# Fitting a two-helix minibinder to a DUF2267 protein

How can a binder cover a surface that mixes charged side chains, exposed loop backbone and small nonpolar patches? Burying a polar group costs it its water, so shape and chemistry must be matched together. This site, on a DUF2267 domain-containing protein from Rubrobacteraceae, poses that problem to a 67-residue minibinder. No affinities have been measured, and every structure and outcome here is a computed prediction.

Target sequence: MQYEEFIDRVQQRAGLDSFSEAEETTQAVLTTLGEYLVGGEGLDLASQLPQGLAEHLRREPPDRPMIYSFPDFLQEIGEREGVNTDEASAHAHAVVSVLQEAVSEGEMDDVRRQFPSEFDPLFD

Starting binder: ELTPRERELLRRLEELYGEYKYYYRRYLASGMEDEELYLREREYRRRYTDVLEEYHRYMEELARRQQ

Here is the predicted structure of the unmutated complex.
Amino acid sequence: MQYEEFIDRVQQRAGLDSFSEAEETTQAVLTTLGEYLVGGEGLDLASQLPQGLAEHLRREPPDRPMIYSFPDFLQEIGEREGVNTDEASAHAHAVVSVLQEAVSEGEMDDVRRQFPSEFDPLFD
Amino acid sequence: ELTPRERELLRRLEELYGEYKYYYRRYLASGMEDEELYLREREYRRRYTDVLEEYHRYMEELARRQQ
């Protein structure tokens, strides 16, 4: 899936008014996702994406393992976009749904294994 | 207060994360071209993920018992 098609699908699913807003939403969600993934997992995911998206997933790992919280994940997205948590939740779901169409099932399974079950709504 | 199992799982997570991070950083320093470093990083990442899944299951079970 090419960059422009990815962003077009995000725009449609998130109900965003412009391509530029969909780019910002996509960047916020992928950057936050990349911070929550173990770095090699982020690299593997990035390898299946066009360069304008892949760059958000190439992150330096934190010094210590993260204990994940779905509310904190959504809050960070909302802070990056300047939207409330409900909007951030809808945006995250839209971006991840397009991501699941863009990358292999095996890669998405590897991604899902990084998260506790409270994250399941993100992938449904 | 950590349960004995929670403490053991966190110890294993920190140990495996350290090994994963060591190979990950060396792989990046190689310009992402050293396949042996990639395979070692991937192996420790896999082991870490297995323990992480067990940790998540345990913590979710613990939360249910305390409700």

Each step is compared with the reference, the best design so far, and its swaps carry forward only if it becomes the new reference. Residues belong to the binder unless marked as the target's.

## Step 1

Q: What do Y20G and K21N do on helix 1?

A: The calculation strongly favors them, giving a new reference. G20 gives up tyrosine's contacts with target V38 and G39. N21 still rests on target P61, while its backbone hydrogen-bond partner shifts from target D63 to P62. Smaller side chains may suit these loops, but neither swap can be credited alone.

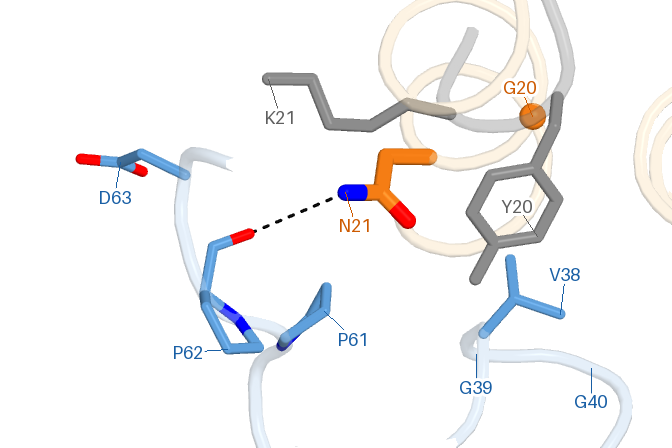
Y20G and K21N near target V38, G39 and P61 to D63, with old side chains gray, new ones orange and target residues blue. Only one of the repeated predictions is pictured each time, with dashes for its possible hydrogen bonds; the discussion ignores those that don't recur across predictions.

## Step 2

Q: How do E14Q and R45Y, one on each helix, fare?

A: They come out behind in the prediction. Q14 loses the salt bridge to target R64. Y45 lies against target V38 and G39 but cannot replace arginine's salt bridges to target E41 and D44. Removing these charge pairs is the likely cost.

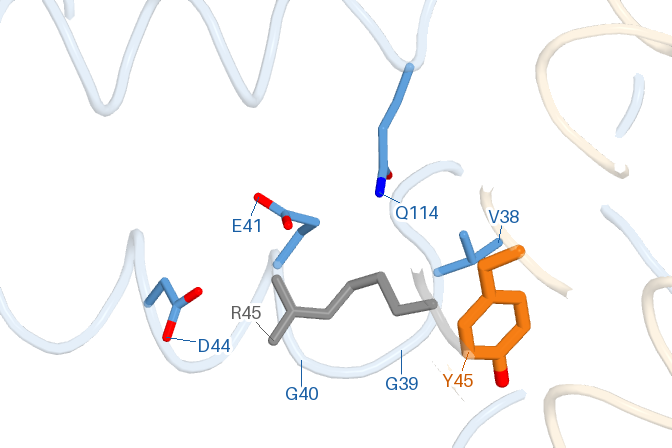
R45Y beside target V38, G39, E41 and D44.

## Step 3

Q: What about Y17G with R45H?

A: The calculation disfavors the pair. Glycine abandons the ring's contacts with target V38, P62, R64 and P65, and can also destabilize a helix. H45 only grazes the target, although R42 takes up salt bridges to target E41 and D44.

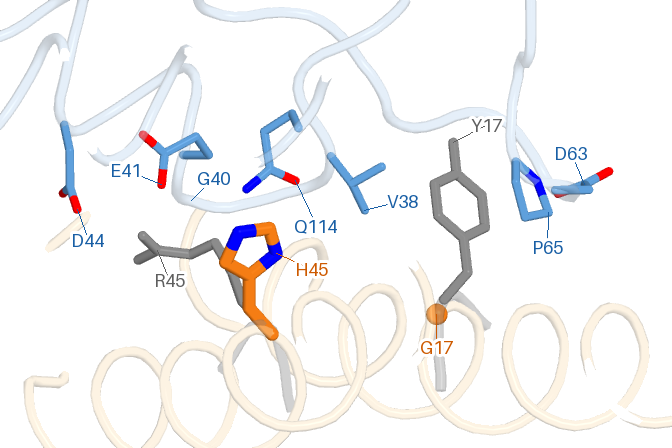
Y17G and R45H with target V38, E41, D44 and P65.

## Step 4

Q: What follows from Y38V on helix 2?

A: It falls behind in the prediction. Valine has no hydroxyl to keep the hydrogen bond to target D44 and finds no lasting contact. A new bridge from R42 to that aspartate apparently does not compensate.

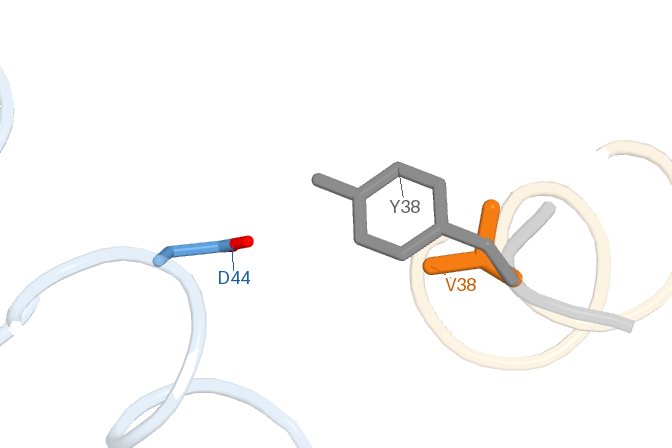
Y38V and target D44.

## Step 5

Q: How do H56R and E60R play out late in helix 2?

A: They are disfavored by the calculation. R56 stays against target F115 and P116 and adds hydrogen bonds to target backbone. R60, however, loses both of glutamate's hydrogen bonds to target S117, perhaps because arginine donates where an acceptor is needed.

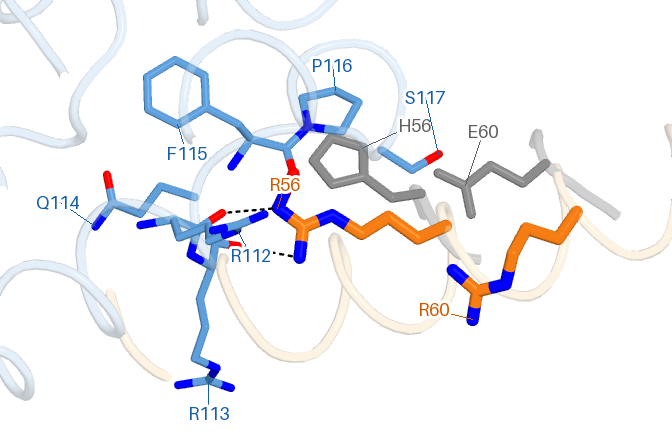
H56R and E60R along target R112 to S117.

## Step 6

Q: What does the charge reversal E41R do?

A: It comes out far behind in the prediction. R41 keeps a hydrogen bond to target G40's backbone and adds one to target G39, plus a salt bridge to target D44. Yet Y24, L28 and Y38 each lose a contact, suggesting that the arginine disturbs the surrounding fit.

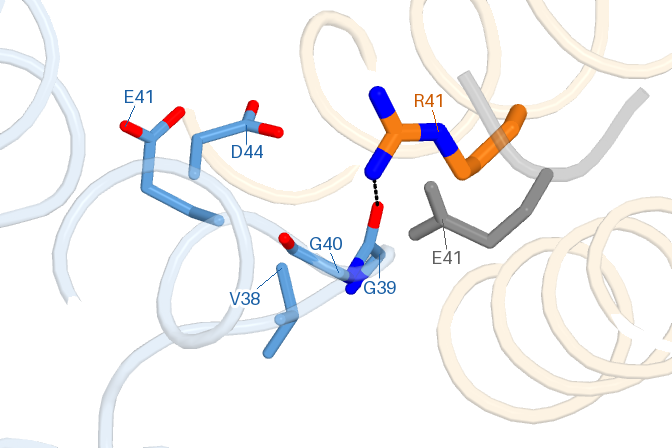
Binder swap E41R near target G39, G40 and D44.

## Step 7

Q: How does T49Y fare midway along helix 2?

A: The calculation disfavors it. Threonine sits against target R113; tyrosine instead reaches target V38 and hydrogen-bonds to target E41 and Q114. L28 also leaves target L43, but the contacts do not clearly explain the result.

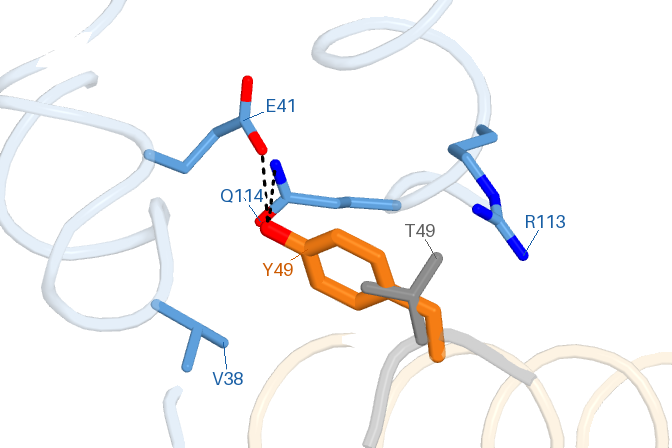
T49Y among target V38, E41, R113 and Q114.

## Step 8

Q: What happens with L28Y and Y38N?

A: The prediction is about level, so the reference stays. Y28 leaves target L43, which M32 now covers, and N38 drops the hydrogen bond to target D44, which R42 bridges. That bond is evidently dispensable in some settings.

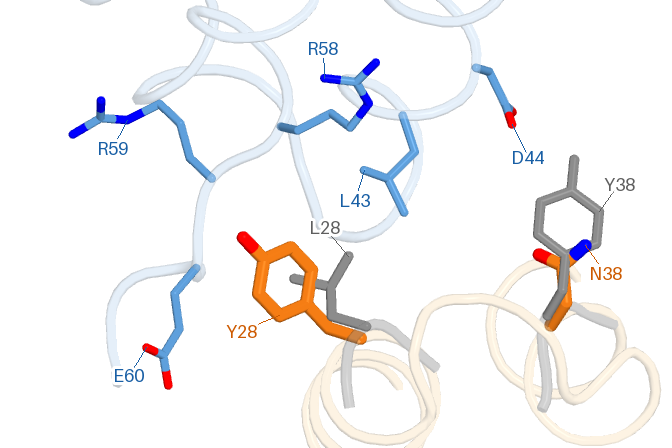
L28Y and Y38N with target L43, D44, R58 and R59.

## Step 9

Q: What if E14Q is paired with Y55D?

A: This design comes out behind in the prediction. Q14 touches target P65 but again lacks the bridge to target R64. D55 loses tyrosine's contact with target I67, a nonpolar partner poorly suited to a carboxylate. Either loss could be responsible.

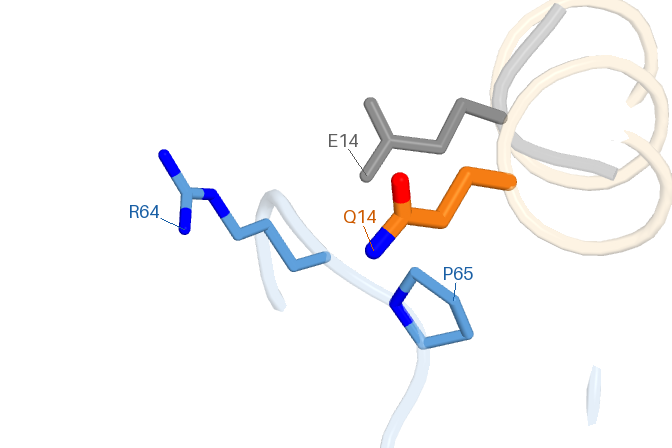
E14Q beside target R64 and P65.

## Step 10

Q: What do G20N and T49V bring?

A: The calculation favors them, and this becomes the reference. N20 only brushes target V38 and G39, though replacing glycine may steady the helix. V49 trades a hydroxyl for a methyl and fits against target Q114 as well as R113. Their separate contributions are unknown.

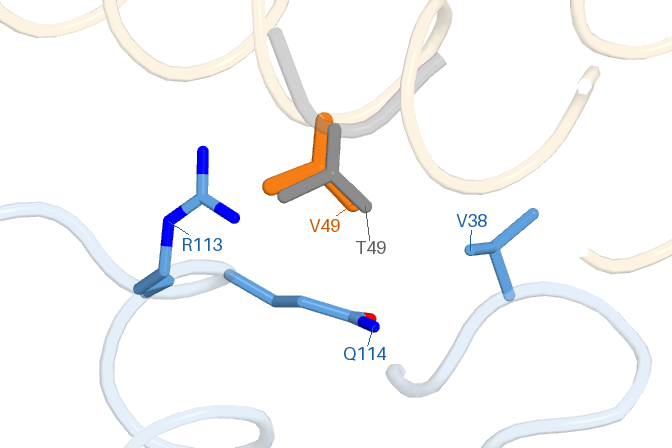
T49V with target V38, R113 and Q114.

## Step 11

Q: How does R65E, near the binder's C-terminus, compare?

A: The prediction is essentially unchanged, and the swap is not kept. Neither side chain holds a contact with the target, which probably explains why the charge matters so little.

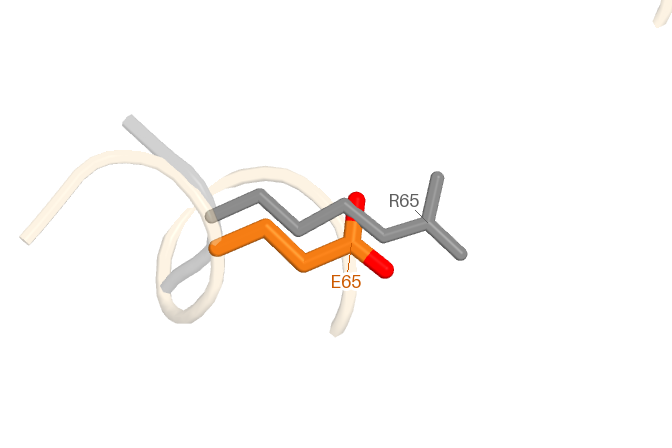
R65E, with no target residue near enough to draw.

## Step 12

Q: What comes of R25V with L52M?

A: The pair lands behind in the prediction. V25 still touches target P61 but forfeits a hydrogen bond to its backbone and salt bridges to target E60 and D63. M52 scarcely reaches target Q114, where leucine sat. Both changes plausibly loosen the fit.

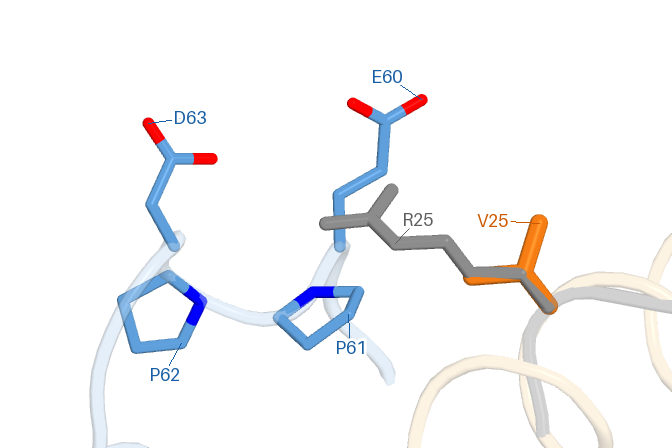
R25V facing target E60 to D63.

## Step 13

Q: How are two new rings, N20H and L52F, received?

A: They are disfavored by the calculation. H20 settles on target V38 and G39 and hydrogen-bonds to target G40's backbone, while F52 extends from target Q114 to F115 and P116. E41, Y48 and H56 each lose a contact, so the added bulk may displace its neighbors.

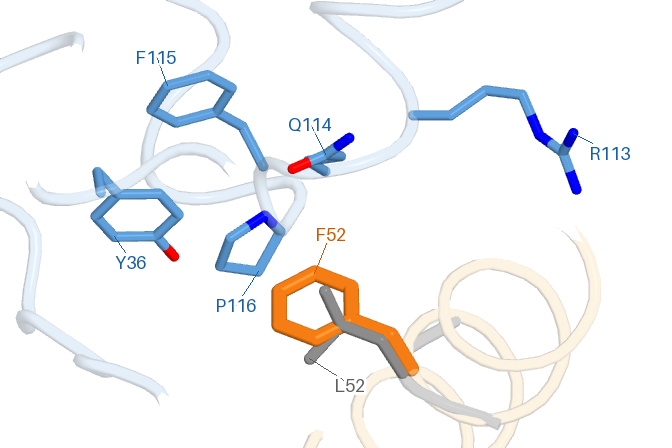
L52F near target Q114, F115 and P116.

## Step 14

Q: What is the effect of Y24R and Y48A?

A: They come out roughly even in the prediction and are not kept. Like tyrosine, R24 lies on target G39, L43 and P61, and it makes additional backbone hydrogen bonds. A48 keeps target V38 but loses target P65. Both may be tolerated, or their effects may cancel.

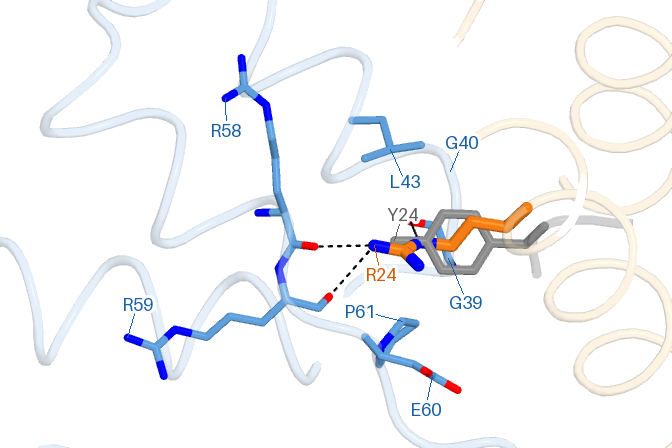
Y24R with target G39, L43, R58, R59 and P61.

## Step 15

Q: How does Y17I fare on helix 1?

A: It comes out ahead in the prediction and becomes the reference. Isoleucine gives up target P62, including a backbone hydrogen bond, keeps target V38, R64 and P65, and adds target D63. L13 also reaches target P65. A compact, branched side chain seems to fit here better than the ring.

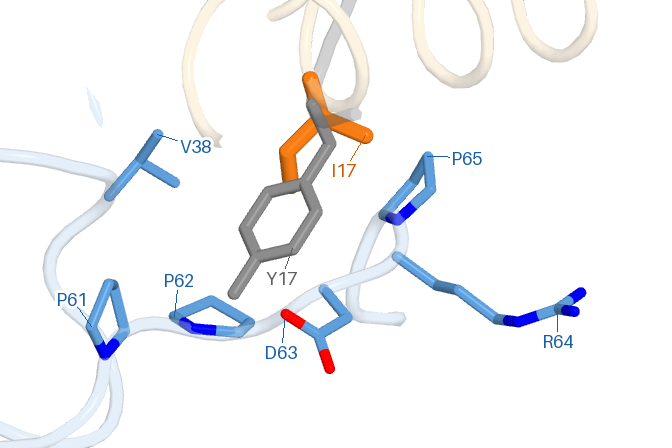
Y17I between target V38 and P61 to P65.

## Step 16

Q: What do N20S and H56L change?

A: The calculation strongly disfavors them. S20 loses asparagine's light touch on target V38 and G39, and L56 keeps target P116 but not F115. I17, R45 and L52 also shed contacts, suggesting a broader shift that cannot be assigned to one swap.

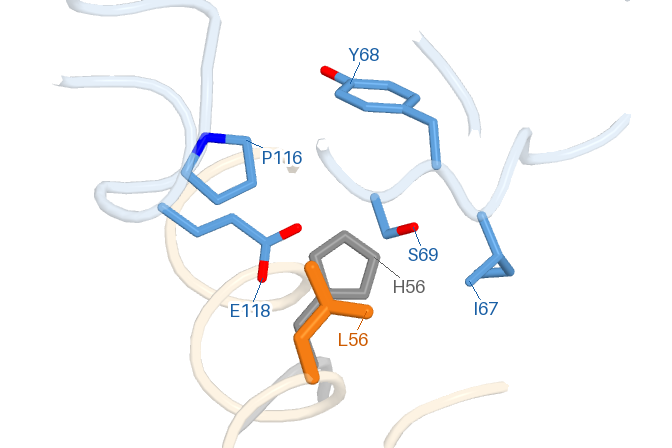
H56L near target Y68, P116 and E118, with the old binder laid onto the new pose.

## Step 17

Q: What about I17V with R45T?

A: The prediction puts them far behind. One carbon shorter, V17 keeps target R64 and P65 but loses target V38 and D63. T45 touches target V38 and E41 but forms no salt bridges. Reach and charge may both contribute.

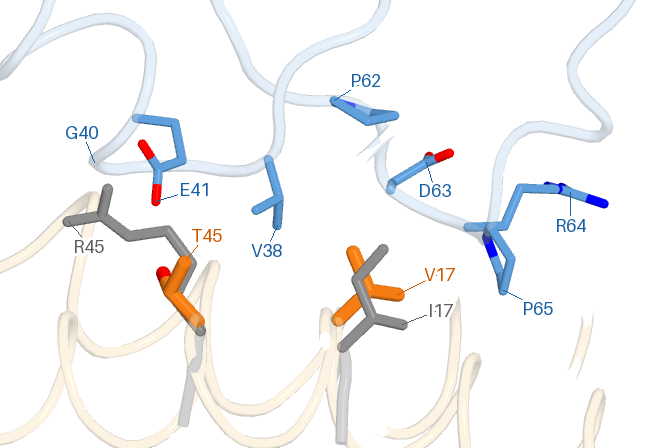
I17V and R45T with target V38, E41 and D63 to P65.

## Step 18

Q: What does shortening an acid, E60D, do?

A: The calculation sees little difference, so the reference stands. Aspartate keeps the hydrogen bond to target S117's side chain and loses the one to its backbone. One such bond may be enough.

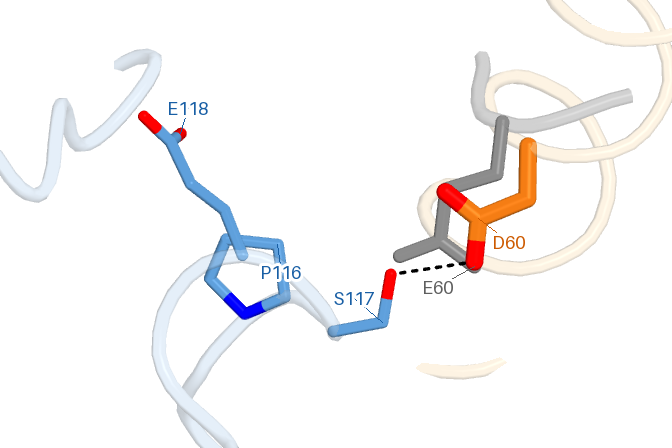
Binder swap E60D beside target P116, S117 and E118.

## Step 19

Q: How do E14I and R45K compare?

A: They come out behind in the prediction. K45 preserves the salt bridges to target E41 and D44, though it leaves target G40. I14 touches target P65 but cannot pair with target R64. That missing bridge is a plausible cause, though lysine may share the blame.

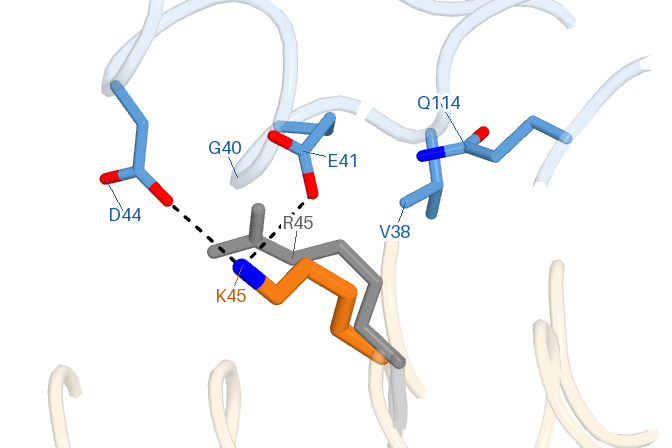
R45K near target V38, G40, E41 and D44.

## What this target wants

The best design overall comes from step 15. It carries Y17I, Y20N, K21N and T49V, and is strongly favored over the start, with a confidently predicted interface.

Final binder: ELTPRERELLRRLEELIGENNYYYRRYLASGMEDEELYLREREYRRRYVDVLEEYHRYMEELARRQQ

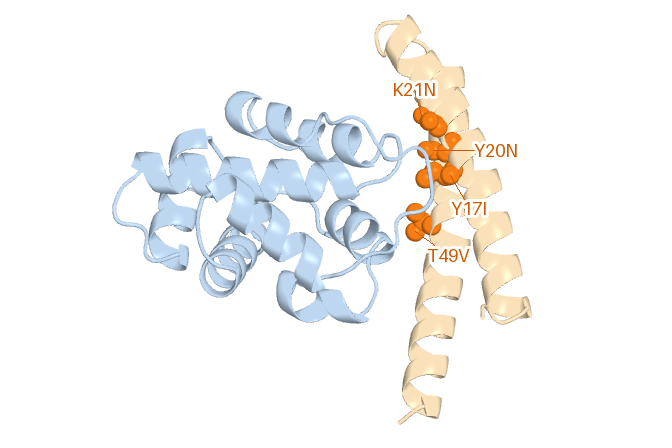
The final complex, with the target pale blue, the binder pale orange and side chains that differ from the start as orange spheres.

The predictions favor compact nonpolar side chains at 17 and 49: isoleucine against target V38 and D63 to P65, and valine against target R113 and Q114. They favor asparagine at 20 and 21, while either tyrosine or arginine appears workable at 24, over target L43 and P61. Only the gain at 17 is isolated by a single swap.

Around this packing, they favor matched charges: E14 with target R64, R25 with target E60, and R45 with target E41 and D44. They also support keeping L52 on target Q114, H56 on target F115 and P116, and an acid at 60 for target S117. These preferences rest mostly on paired swaps.

The clearest things to avoid, according to the calculation, are arginine at 41, tyrosine at 49 and valine at 38. The first two add polar bonds yet fall behind, so a new contact should be judged by what happens to the whole interface.